# Substitutions in a nanobody against a pRiA4b ORF-3 family protein

The target is a plasmid pRiA4b ORF-3 family protein from Synergistota.

Target sequence: MEGNLQIYAELEGIAPKIWRRFVAPSSITLDRLSDVIQIVMGWSGEHMHVFNINGKDYMDQPDDAPDAEEEGLFRLGSLVPFKGSEFTYTYDLGDNWVHRLKIEKTGMEDDEEWGGLFCVNGKGACPPDNIGGVPGFTDFRRAMGDRKDPKHEFFMDWYGGGFDPNAFELLEINITLLFFLRWSRDRYLPWWKD

Starting nanobody, numbered sequentially along the chain: EVQLVESGGGLVQAGGSLRLSCAASGSIVSVYMIGWYRQAPGKQRVVVASIENGDFTYYSNSVKGRFTISRDNAKNTVYLQMNSLKPEDTAVYYCWLKPEPNEFYWGQGTQVTVSS

Structure prediction before any mutation:
């Protein structure tokens, strides 16, 4: 039985760590996995992304990237079938948000409450889109946490309000995932292997 | 700025039934998703039932076949019919509403206690 994978994802270069732990079917295609990563992290989806798995790049519609594969044609469990396997996912090729992912468990049965696709836990708020990568977020987080910081007013105006660096809304993530199978049914490959 | 008010909770014997209601302060006709979640003391919050805008429903495996979610758009009200209740269904039940992909509103909850 193929079962489900427990996947740990952590943003590279950030302290304190921003990470998520979620469960997905081993048959999940990479295009769907990209959407799931963005949902569990909190990314807006406005930017390009790339997976690197075993030295190979996978992207959405890589027409201008001759060395990359079309991600919608590949299932995660076929590429990283073993506990302890690692790969990366980069969101926003300019800001370069690298996620380091690790397969923690394989062959899991569906959860009685959440099935085969859900977030288990996590820590830390997702960085805002367009903040300028890790260096920009480091400045943003420092300035937003101190009303007397010289950049506080700039970032408050830019962001449009307060930023809680510890925000993690597990139930909202999992509600968003409830209908994901239905919303993602019209892709290159079907959700499940038949 | 939608307010949600739950009612219908209470104490019931195992095998019994309850119907929860959730009155919304605004229209629920075109909202993205509506649902119920529950939380028992010391447990994680879990969704028990929900409706997507196209009236496609979700039920957690623990309640499937026993609970039915429905809505009355004219009354801006969401219902949860709970049949064949078990002690493990004891929890605070919360209504929630997702009018847009990035927006949530939460009720204040109603207690359901199932005694054996």
């Amino acid at each position: 039985m193929e079962g489900n994978l427990q996947i740990y994802a952590e943003l590279e270069g950030i302290a304190p760590k921003i990470w998520r732990r979620f469960v997905a079917p081993s048959s999940i295609t990479l295009d769907r996995l990209s959407d799931v990563i963005q949902i569990v992290m909190g990314w807006s989806g406005e930017h390009m992304h790339v997976f690197n798995i075993n030295g190979k790049d996978y992207m959405d519609q890589p027409d201008d990237a001759p060395d990359a594969e079309e991600e919608g044609l590949f299932r995660l469990g076929s590429l990283v079938p073993f506990k302890g396997s690692e790969f990366t996912y980069t969101y926003d090729l300019g800001d370069n948000w690298v996620h380091r992912l690790k397969i923690e468990k394989t062959g899991m049965e569906d959860d009685e409450e959440w099935g085969g696709l859900f977030c288990v836990n996590g820590k830390g708020a997702c960085p805002p889109d367009n903040i300028g990568g890790v260096p920009g977020f480091t400045d943003f987080r420092r300035a937003m946490g101190d009303r007397k910081d010289p950049k506080h007013e700039f970032f408050m105006d830019w962001y449009g309000g307060g930023f809680d660096p510890n925000a993690f809304e597990l139930l909202e993530i999992n509600i968003t995932l409830l209908f994901f199978l239905r919303w993602s049914r019209d892709r290159y490959l079907p959700w499940w292997k038949d | 700025e939608v307010q949600l008010v739950e009612s219908g909770g209470g104490l019931v014997q195992a095998g019994g039934s309850l119907r929860l209601s959730c009155a919304a302060s605004g229209s629920i006709v075109s909202v993205y998703m509506i649902g119920w979640y529950r939380q028992a003391p010391g447990k994680q919050r879990v969704v028990v039932a929900s409706i997507e805008n196209g009236d496609f429903t979700y039920y957690s495996n623990s309640v499937k076949g026993r609970f039915t979610i429905s809505r009355d758009n004219a009354k801006n009200t969401v219902y949860l019919q709970m049949n064949s209740l078990k002690p493990e269904d004891t929890a605070v039940y919360y209504c929630w509403l997702k009018p847009e992909p990035n927006e949530f509103y939460w009720g204040q909850g109603t207690q359901v206690t199932v005694s054996s």

All structures, and all judgments of how a substitution affects binding, are computed rather than measured.

## Trial 1. Position 54

The starting nanobody is the first template, the best design so far. The substitution is glycine 54 to aspartate, in CDR2, where glycine makes no lasting target contact. Predicted binding is stronger, and the variant becomes the template. Asp54 forms a salt bridge with the target's Arg182, a helix residue already paired with the binder's Glu52. The added charge pairing probably explains the gain.

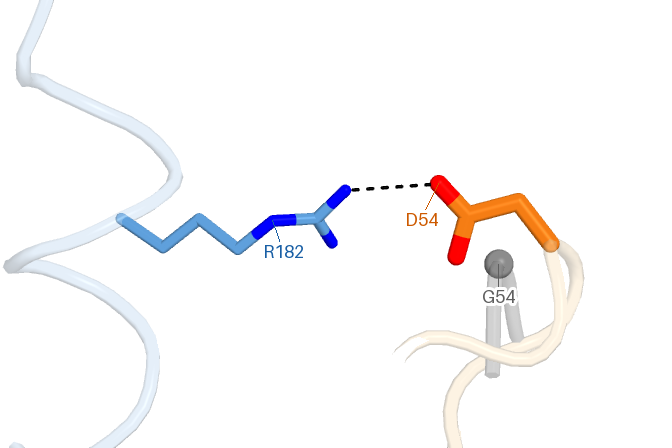
Glycine 54 to aspartate beside target Arg182, with the old side chain gray, the new one orange and the target blue. Here and below, any dashes link polar atoms that lie close in one sampled model; the discussion ignores those that don't recur across predictions.

## Trial 2. Position 56

Phenylalanine 56 to aspartate replaces a CDR2 ring lying against target Arg182. The variant is a poorer predicted binder and is set aside. Asp56 still touches the arginine and adds a salt bridge, which suggests that a broad aromatic face is worth more here than another charge.

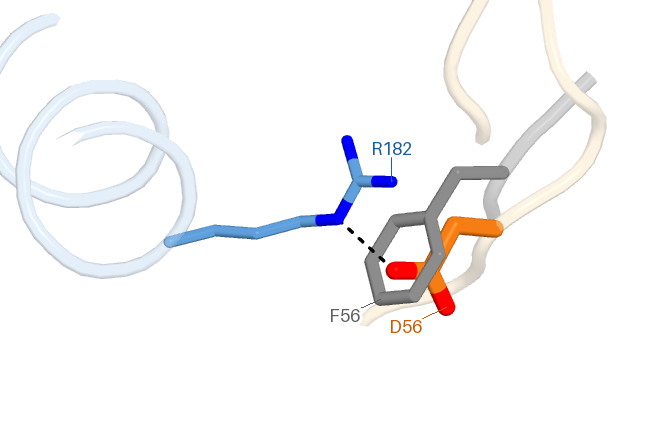
Phenylalanine 56 to aspartate, with target Arg182.

## Trial 3. Position 54

Aspartate 54 to glutamine puts a longer, neutral amide in place of the acid paired with target Arg182. Predicted binding is much weaker, so Asp54 stays. Gln54 hydrogen bonds to the arginine but cannot form a salt bridge. Both the lost charge and the added length may contribute.

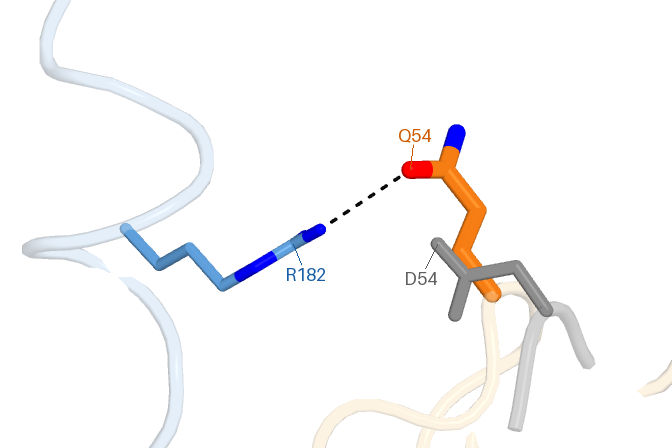
Aspartate 54 to glutamine, with target Arg182.

## Trial 4. Positions 50 and 52

Serine 50 to glycine accompanies glutamate 52 to methionine in CDR2. Ser50 has no persistent target contact, while Glu52 rests on target Phe179 and pairs with Arg182. Together they are predicted to diminish binding, and neither is kept. Met52 touches both target residues without the salt bridge, and Gly50 only grazes Phe179. The loss cannot be assigned to either substitution alone.

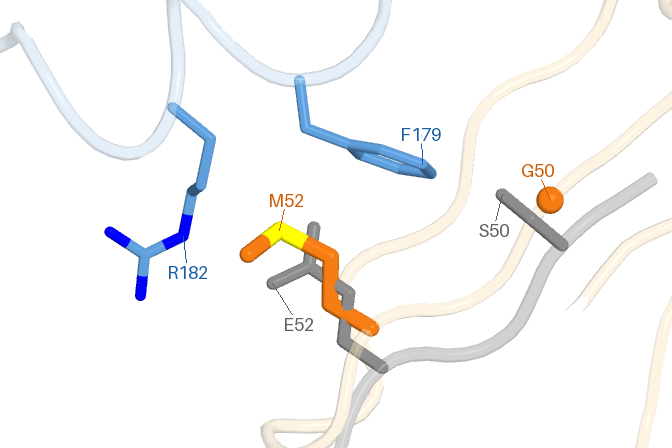
Serine 50 to glycine and glutamate 52 to methionine, with target Phe179 and Arg182.

## Trial 5. Position 50

Serine 50 to glutamine enlarges a side chain that does not steadily reach the target. Predicted binding is weaker, and serine remains. Gln50 brushes target Ile175, Leu178 and Phe179, perhaps placing a polar amide unfavorably close to this hydrophobic patch.

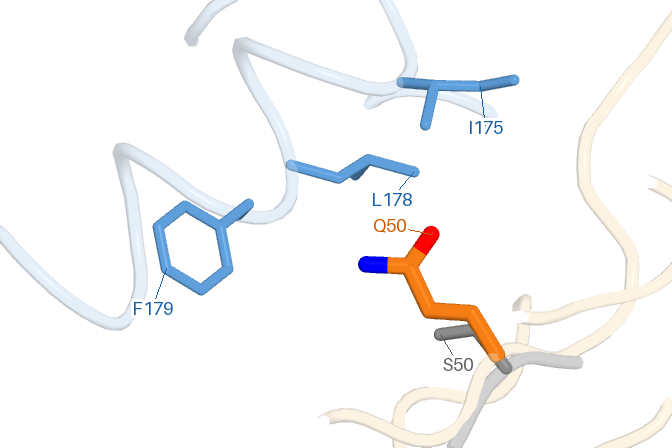
Serine 50 to glutamine, with target Ile175, Leu178 and Phe179.

## Trial 6. Position 52

Glutamate 52 to leucine replaces the acid that touches target Phe179 and pairs with Arg182. Predicted binding is essentially unchanged, and the template keeps Glu52. Leu52 retains the Phe179 contact without the salt bridge. That bridge therefore seems dispensable, possibly because the binder's Asp54 still engages the arginine.

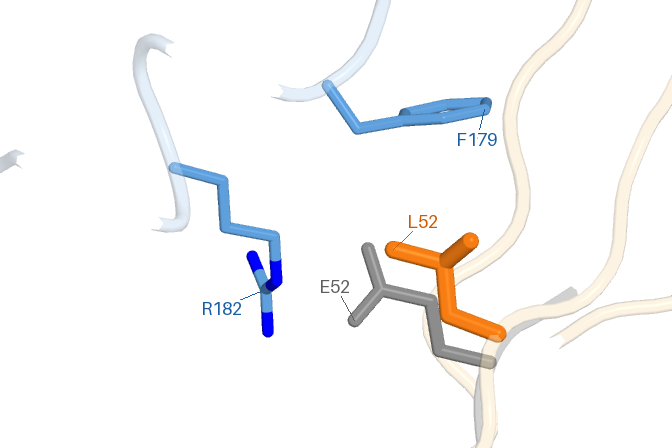
Glutamate 52 to leucine, with target Phe179 and Arg182.

## Trial 7. Position 56

Phenylalanine 56 to glutamate exchanges the ring against target Arg182 for a flexible acid. This is a much poorer predicted binder and is discarded. Like aspartate, Glu56 touches the arginine and forms a salt bridge. A further acid near the binder's Glu52 and Asp54 may crowd like charges, though the contacts do not explain why glutamate costs more than aspartate.

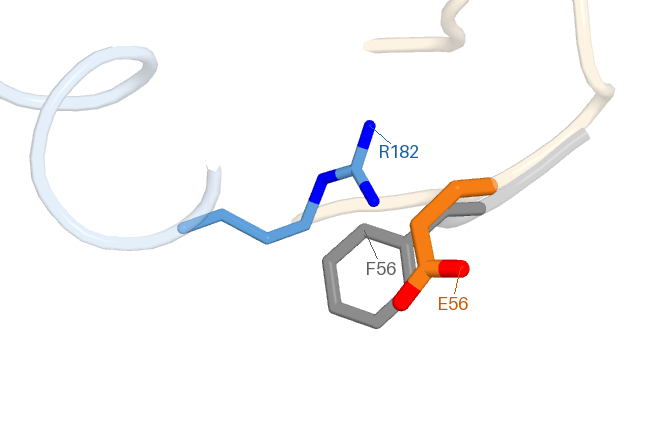
Phenylalanine 56 to glutamate, with target Arg182.

## Trial 8. Positions 98 and 102

In CDR3, lysine 98 to methionine is combined with asparagine 102 to glycine. Lys98 only skims target Thr176, and Asn102 has no stable target contact. The pair is predicted to boost binding, and both join Asp54 in the template.

Met98 settles against target Phe179, while Gly102 lightly touches Glu172 and Thr176. The binder's Val47 loses contact with target Leu178. An uncharged, pliable methionine plausibly suits the aromatic ring, and glycine may ease the loop's turn, but their contributions are not separated.

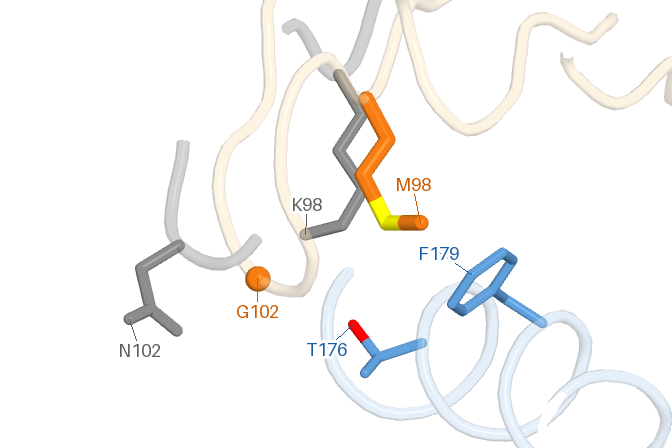
Lysine 98 to methionine and asparagine 102 to glycine, with target Thr176 and Phe179.

## Trial 9. Positions 33 and 104

Methionine 33 to alanine in CDR1 comes with phenylalanine 104 to leucine in CDR3. Met33 contacts target Leu178 and Phe179, and Phe104 covers target Glu172 and Ile175. Predicted binding is far weaker, so the template stands. Of these contacts, Ala33 keeps only Phe179 and Leu104 only Glu172. Reduced hydrophobic coverage is the likely cause, despite new packing elsewhere on target Phe179 and Trp183.

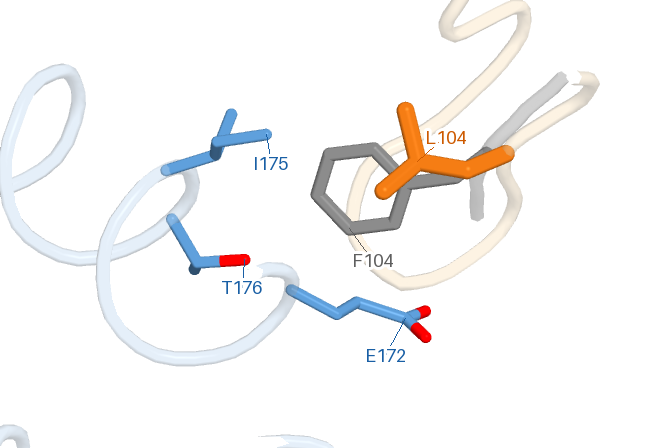
Phenylalanine 104 to leucine, with target Glu172, Ile175 and Thr176.

## Trial 10. Position 33

Methionine 33 to valine shortens the side chain spanning target Leu178 and Phe179. The result is a poorer predicted binder, and Met33 stays. Val33 reaches Phe179 but not Leu178. The binder's Tyr32 and Met98 also lose Phe179, and its Tyr58 loses a hydrogen bond to the backbone of target Glu113. Methionine's reach appears to help seat the surrounding interface.

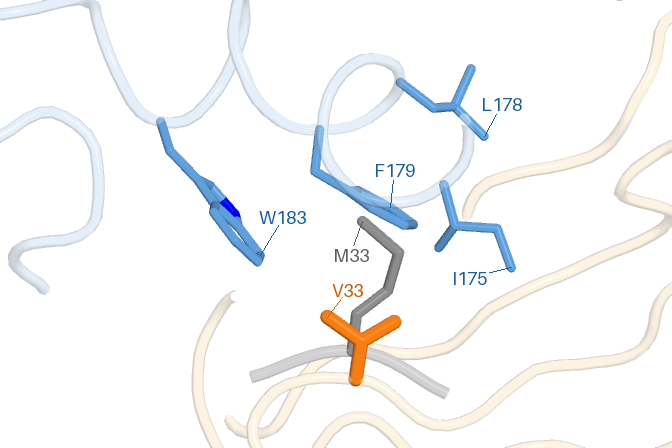
Methionine 33 to valine, with target Ile175, Leu178, Phe179 and Trp183.

## Trial 11. Positions 52 and 99

Glutamate 52 to leucine is now paired with proline 99 to isoleucine in CDR3. Glu52 engages target Phe179 and Arg182, whereas Pro99 has no regular target partner. The combination is predicted to diminish binding sharply and is dropped.

Leu52 touches both target residues without a salt bridge, Ile99 gains no contact, and the binder's Met98 leaves Phe179. Since Leu52 alone was tolerated, proline may be needed to shape CDR3, although that earlier test used a different template.

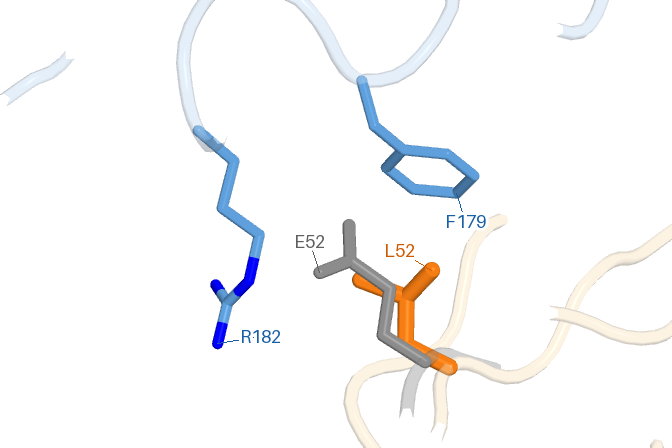
Glutamate 52 to leucine, with target Phe179 and Arg182.

## Trial 12. Position 56

Phenylalanine 56 to glycine removes the side chain resting on target Arg182. Predicted binding is weaker, and Phe56 is retained. Gly56 scarcely reaches the arginine, and the binder's Glu52 loses contact with target Phe179. Because no charge is added, this supports a role for the ring itself, though glycine could also loosen the loop.

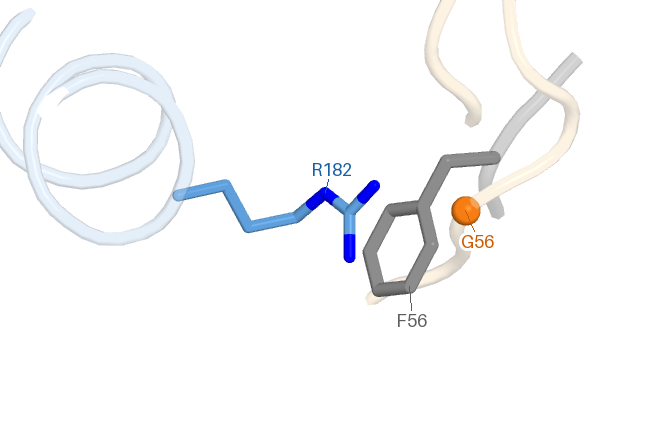
Phenylalanine 56 to glycine, with target Arg182.

## Trial 13. Positions 32 and 104

Tyrosine 32 to phenylalanine in CDR1 is made with phenylalanine 104 to arginine. Tyr32 lies against target Phe179, and Phe104 against target Glu172 and Ile175. The variant is a far poorer predicted binder and is not adopted. No reliable binding arrangement emerges, so new contacts cannot be read. Placing a charge over Ile175 seems more disruptive than removing a hydroxyl, but neither is tested alone.

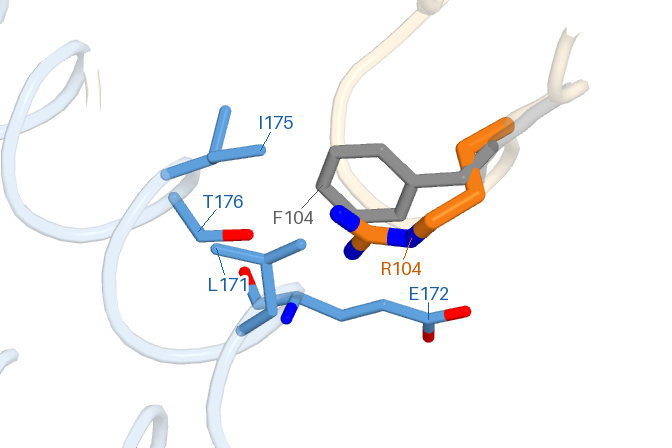
Phenylalanine 104 to arginine, with the variant overlaid on the template's pose beside target Leu171, Glu172, Ile175 and Thr176.

## Trial 14. Positions 33 and 101

Methionine 33 to alanine is combined with proline 101 to isoleucine in CDR3. Both original residues touch target Phe179, and Met33 also reaches Leu178. Predicted binding is weaker, leaving the template unchanged. Ala33 keeps only Phe179, while Ile101 gives up that ring and merely grazes target Thr176. Lost packing at either position could account for the result.

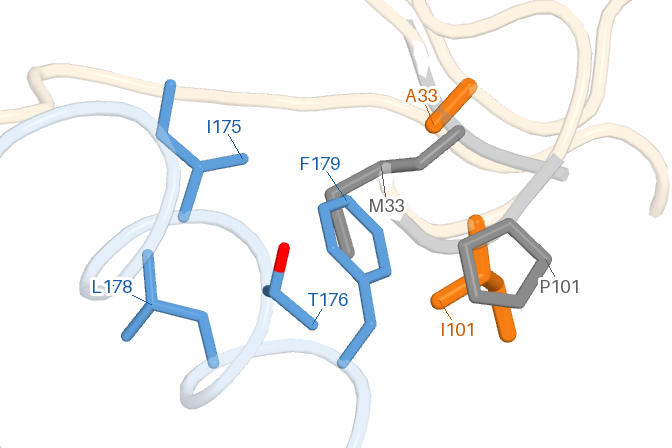
Methionine 33 to alanine and proline 101 to isoleucine, with target Ile175, Thr176, Leu178 and Phe179.

## Trial 15. Position 54

Aspartate 54 to glutamate lengthens the acid paired with target Arg182 by one methylene group. This is predicted to diminish binding, so aspartate stays. Glu54 still forms the salt bridge, leaving the difference unexplained by contacts. The shorter side chain may simply be easier to hold in place.

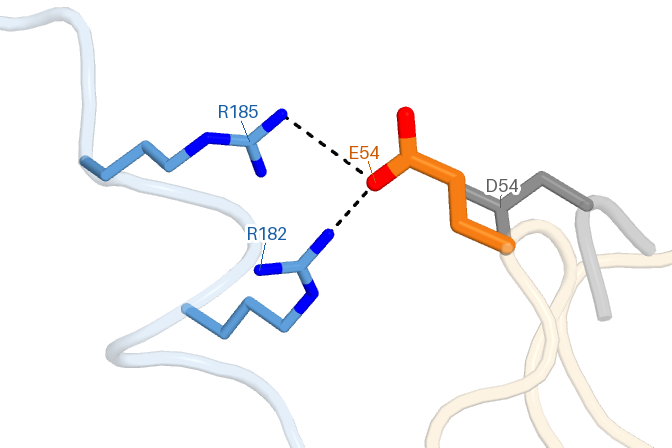
Aspartate 54 to glutamate, with target Arg182 and Arg185.

## Trial 16. Positions 52 and 104

Glutamate 52 to glutamine accompanies phenylalanine 104 to arginine. Glu52 contacts target Phe179 and Arg182, and Phe104 contacts target Glu172 and Ile175. Predicted binding is much weaker, and both are rejected.

The modelled nanobody sits differently. Gln52 hydrogen bonds to target Asp139 and Lys151, while Arg104 touches target Gly94 and forms a salt bridge with Asp95. These contacts more likely reflect loss of the original fit than a useful alternative site.

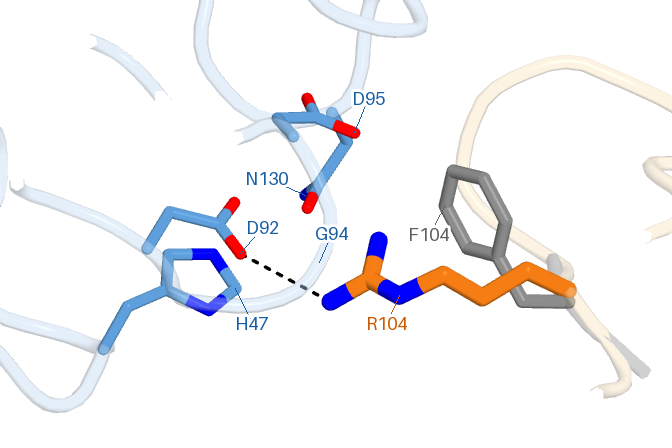
Phenylalanine 104 to arginine, with the template overlaid on the new pose beside target His47, Asp92, Gly94, Asp95 and Asn130.

## Trial 17. Positions 54 and 58

Aspartate 54 to valine and tyrosine 58 to proline both alter CDR2. Asp54 pairs with target Arg182, while Tyr58 rests on target Leu178 and hydrogen bonds to the backbone of Glu113 in a target loop. The variant is a much poorer predicted binder and is set aside. Neither new residue holds a target contact. Either loss could matter, and proline may also distort the backbone.

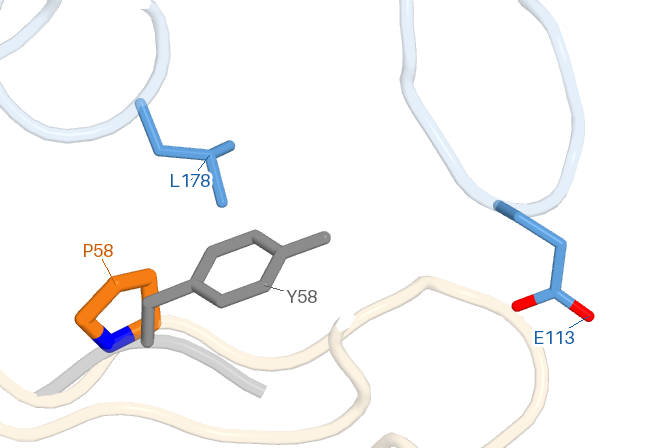
Tyrosine 58 to proline, with target Glu113 and Leu178.

## Trial 18. Positions 56 and 104

Phenylalanine 56 to leucine and phenylalanine 104 to glutamate replace the rings lying on target Arg182 and on target Glu172 and Ile175, respectively. Predicted binding is far weaker, and neither is carried forward. The complex is too uncertain to assign contacts. Glu104 might repel Glu172 and cover Ile175 poorly, but losing Phe56 may contribute too.

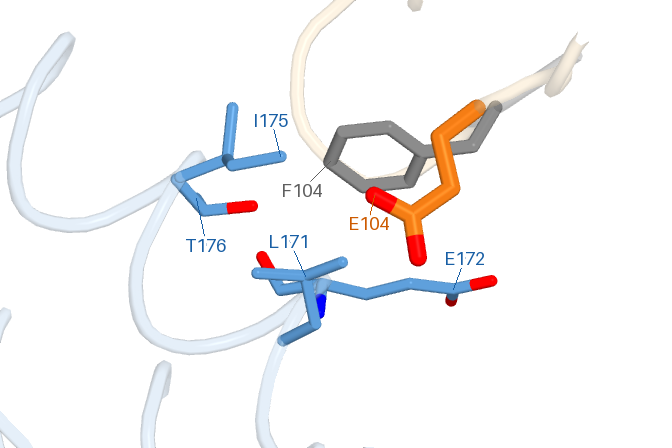
Phenylalanine 104 to glutamate, with the variant overlaid on the template's pose beside target Leu171, Glu172, Ile175 and Thr176.

## The resulting design

The best design is the template from trial 8, carrying glycine 54 to aspartate, lysine 98 to methionine and asparagine 102 to glycine. It is a much better predicted binder than the starting nanobody, and its interface is modelled with confidence.

Final sequence: EVQLVESGGGLVQAGGSLRLSCAASGSIVSVYMIGWYRQAPGKQRVVVASIENDDFTYYSNSVKGRFTISRDNAKNTVYLQMNSLKPEDTAVYYCWLMPEPGEFYWGQGTQVTVSS

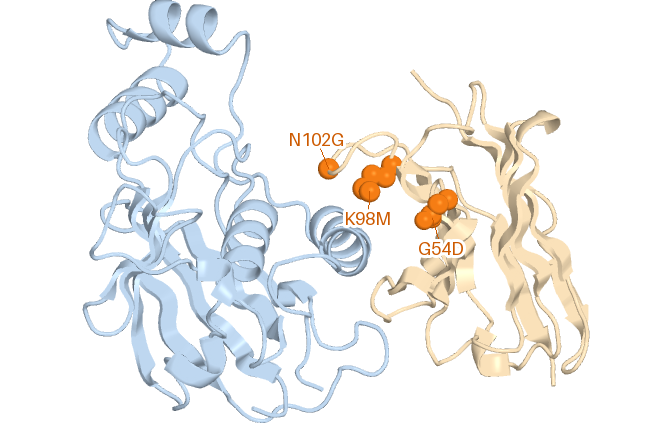
The whole final complex, with the target pale blue, the binder pale orange and side chains that differ from the start as orange spheres.

## What the target wants from a binder

The predictions favor broad hydrophobic coverage of the target's helical surface at Leu171, Ile175, Leu178 and Phe179. On the binder, this means a long nonpolar side chain at 33 and probably an aromatic ring at 104, although 104 was only changed alongside other positions. Met98, favored together with Gly102, joins Tyr32 and Pro101 around target Phe179. The binder's Trp96 and framework residues Tyr37, Arg45, Val47 and Trp106 cover the Leu171 and Ile175 end, but their preferences are untested.

At target Arg182, the predictions favor a short acid at binder position 54 and a ring at 56. Position 52 tolerates leucine as well as glutamate in the one isolated test. The binder's Tyr58, which links the target's helix and loop, and Pro99, which may shape CDR3, appear worth keeping on the evidence of paired substitutions.

The predictions argue against acids or glycine at 56, shorter side chains at 33, glutamine at 50, longer or neutral side chains at 54, and probably either charge at 104. An added salt bridge is favored where it replaces a glycine with no contact, but not where it costs a ring already packed against the target.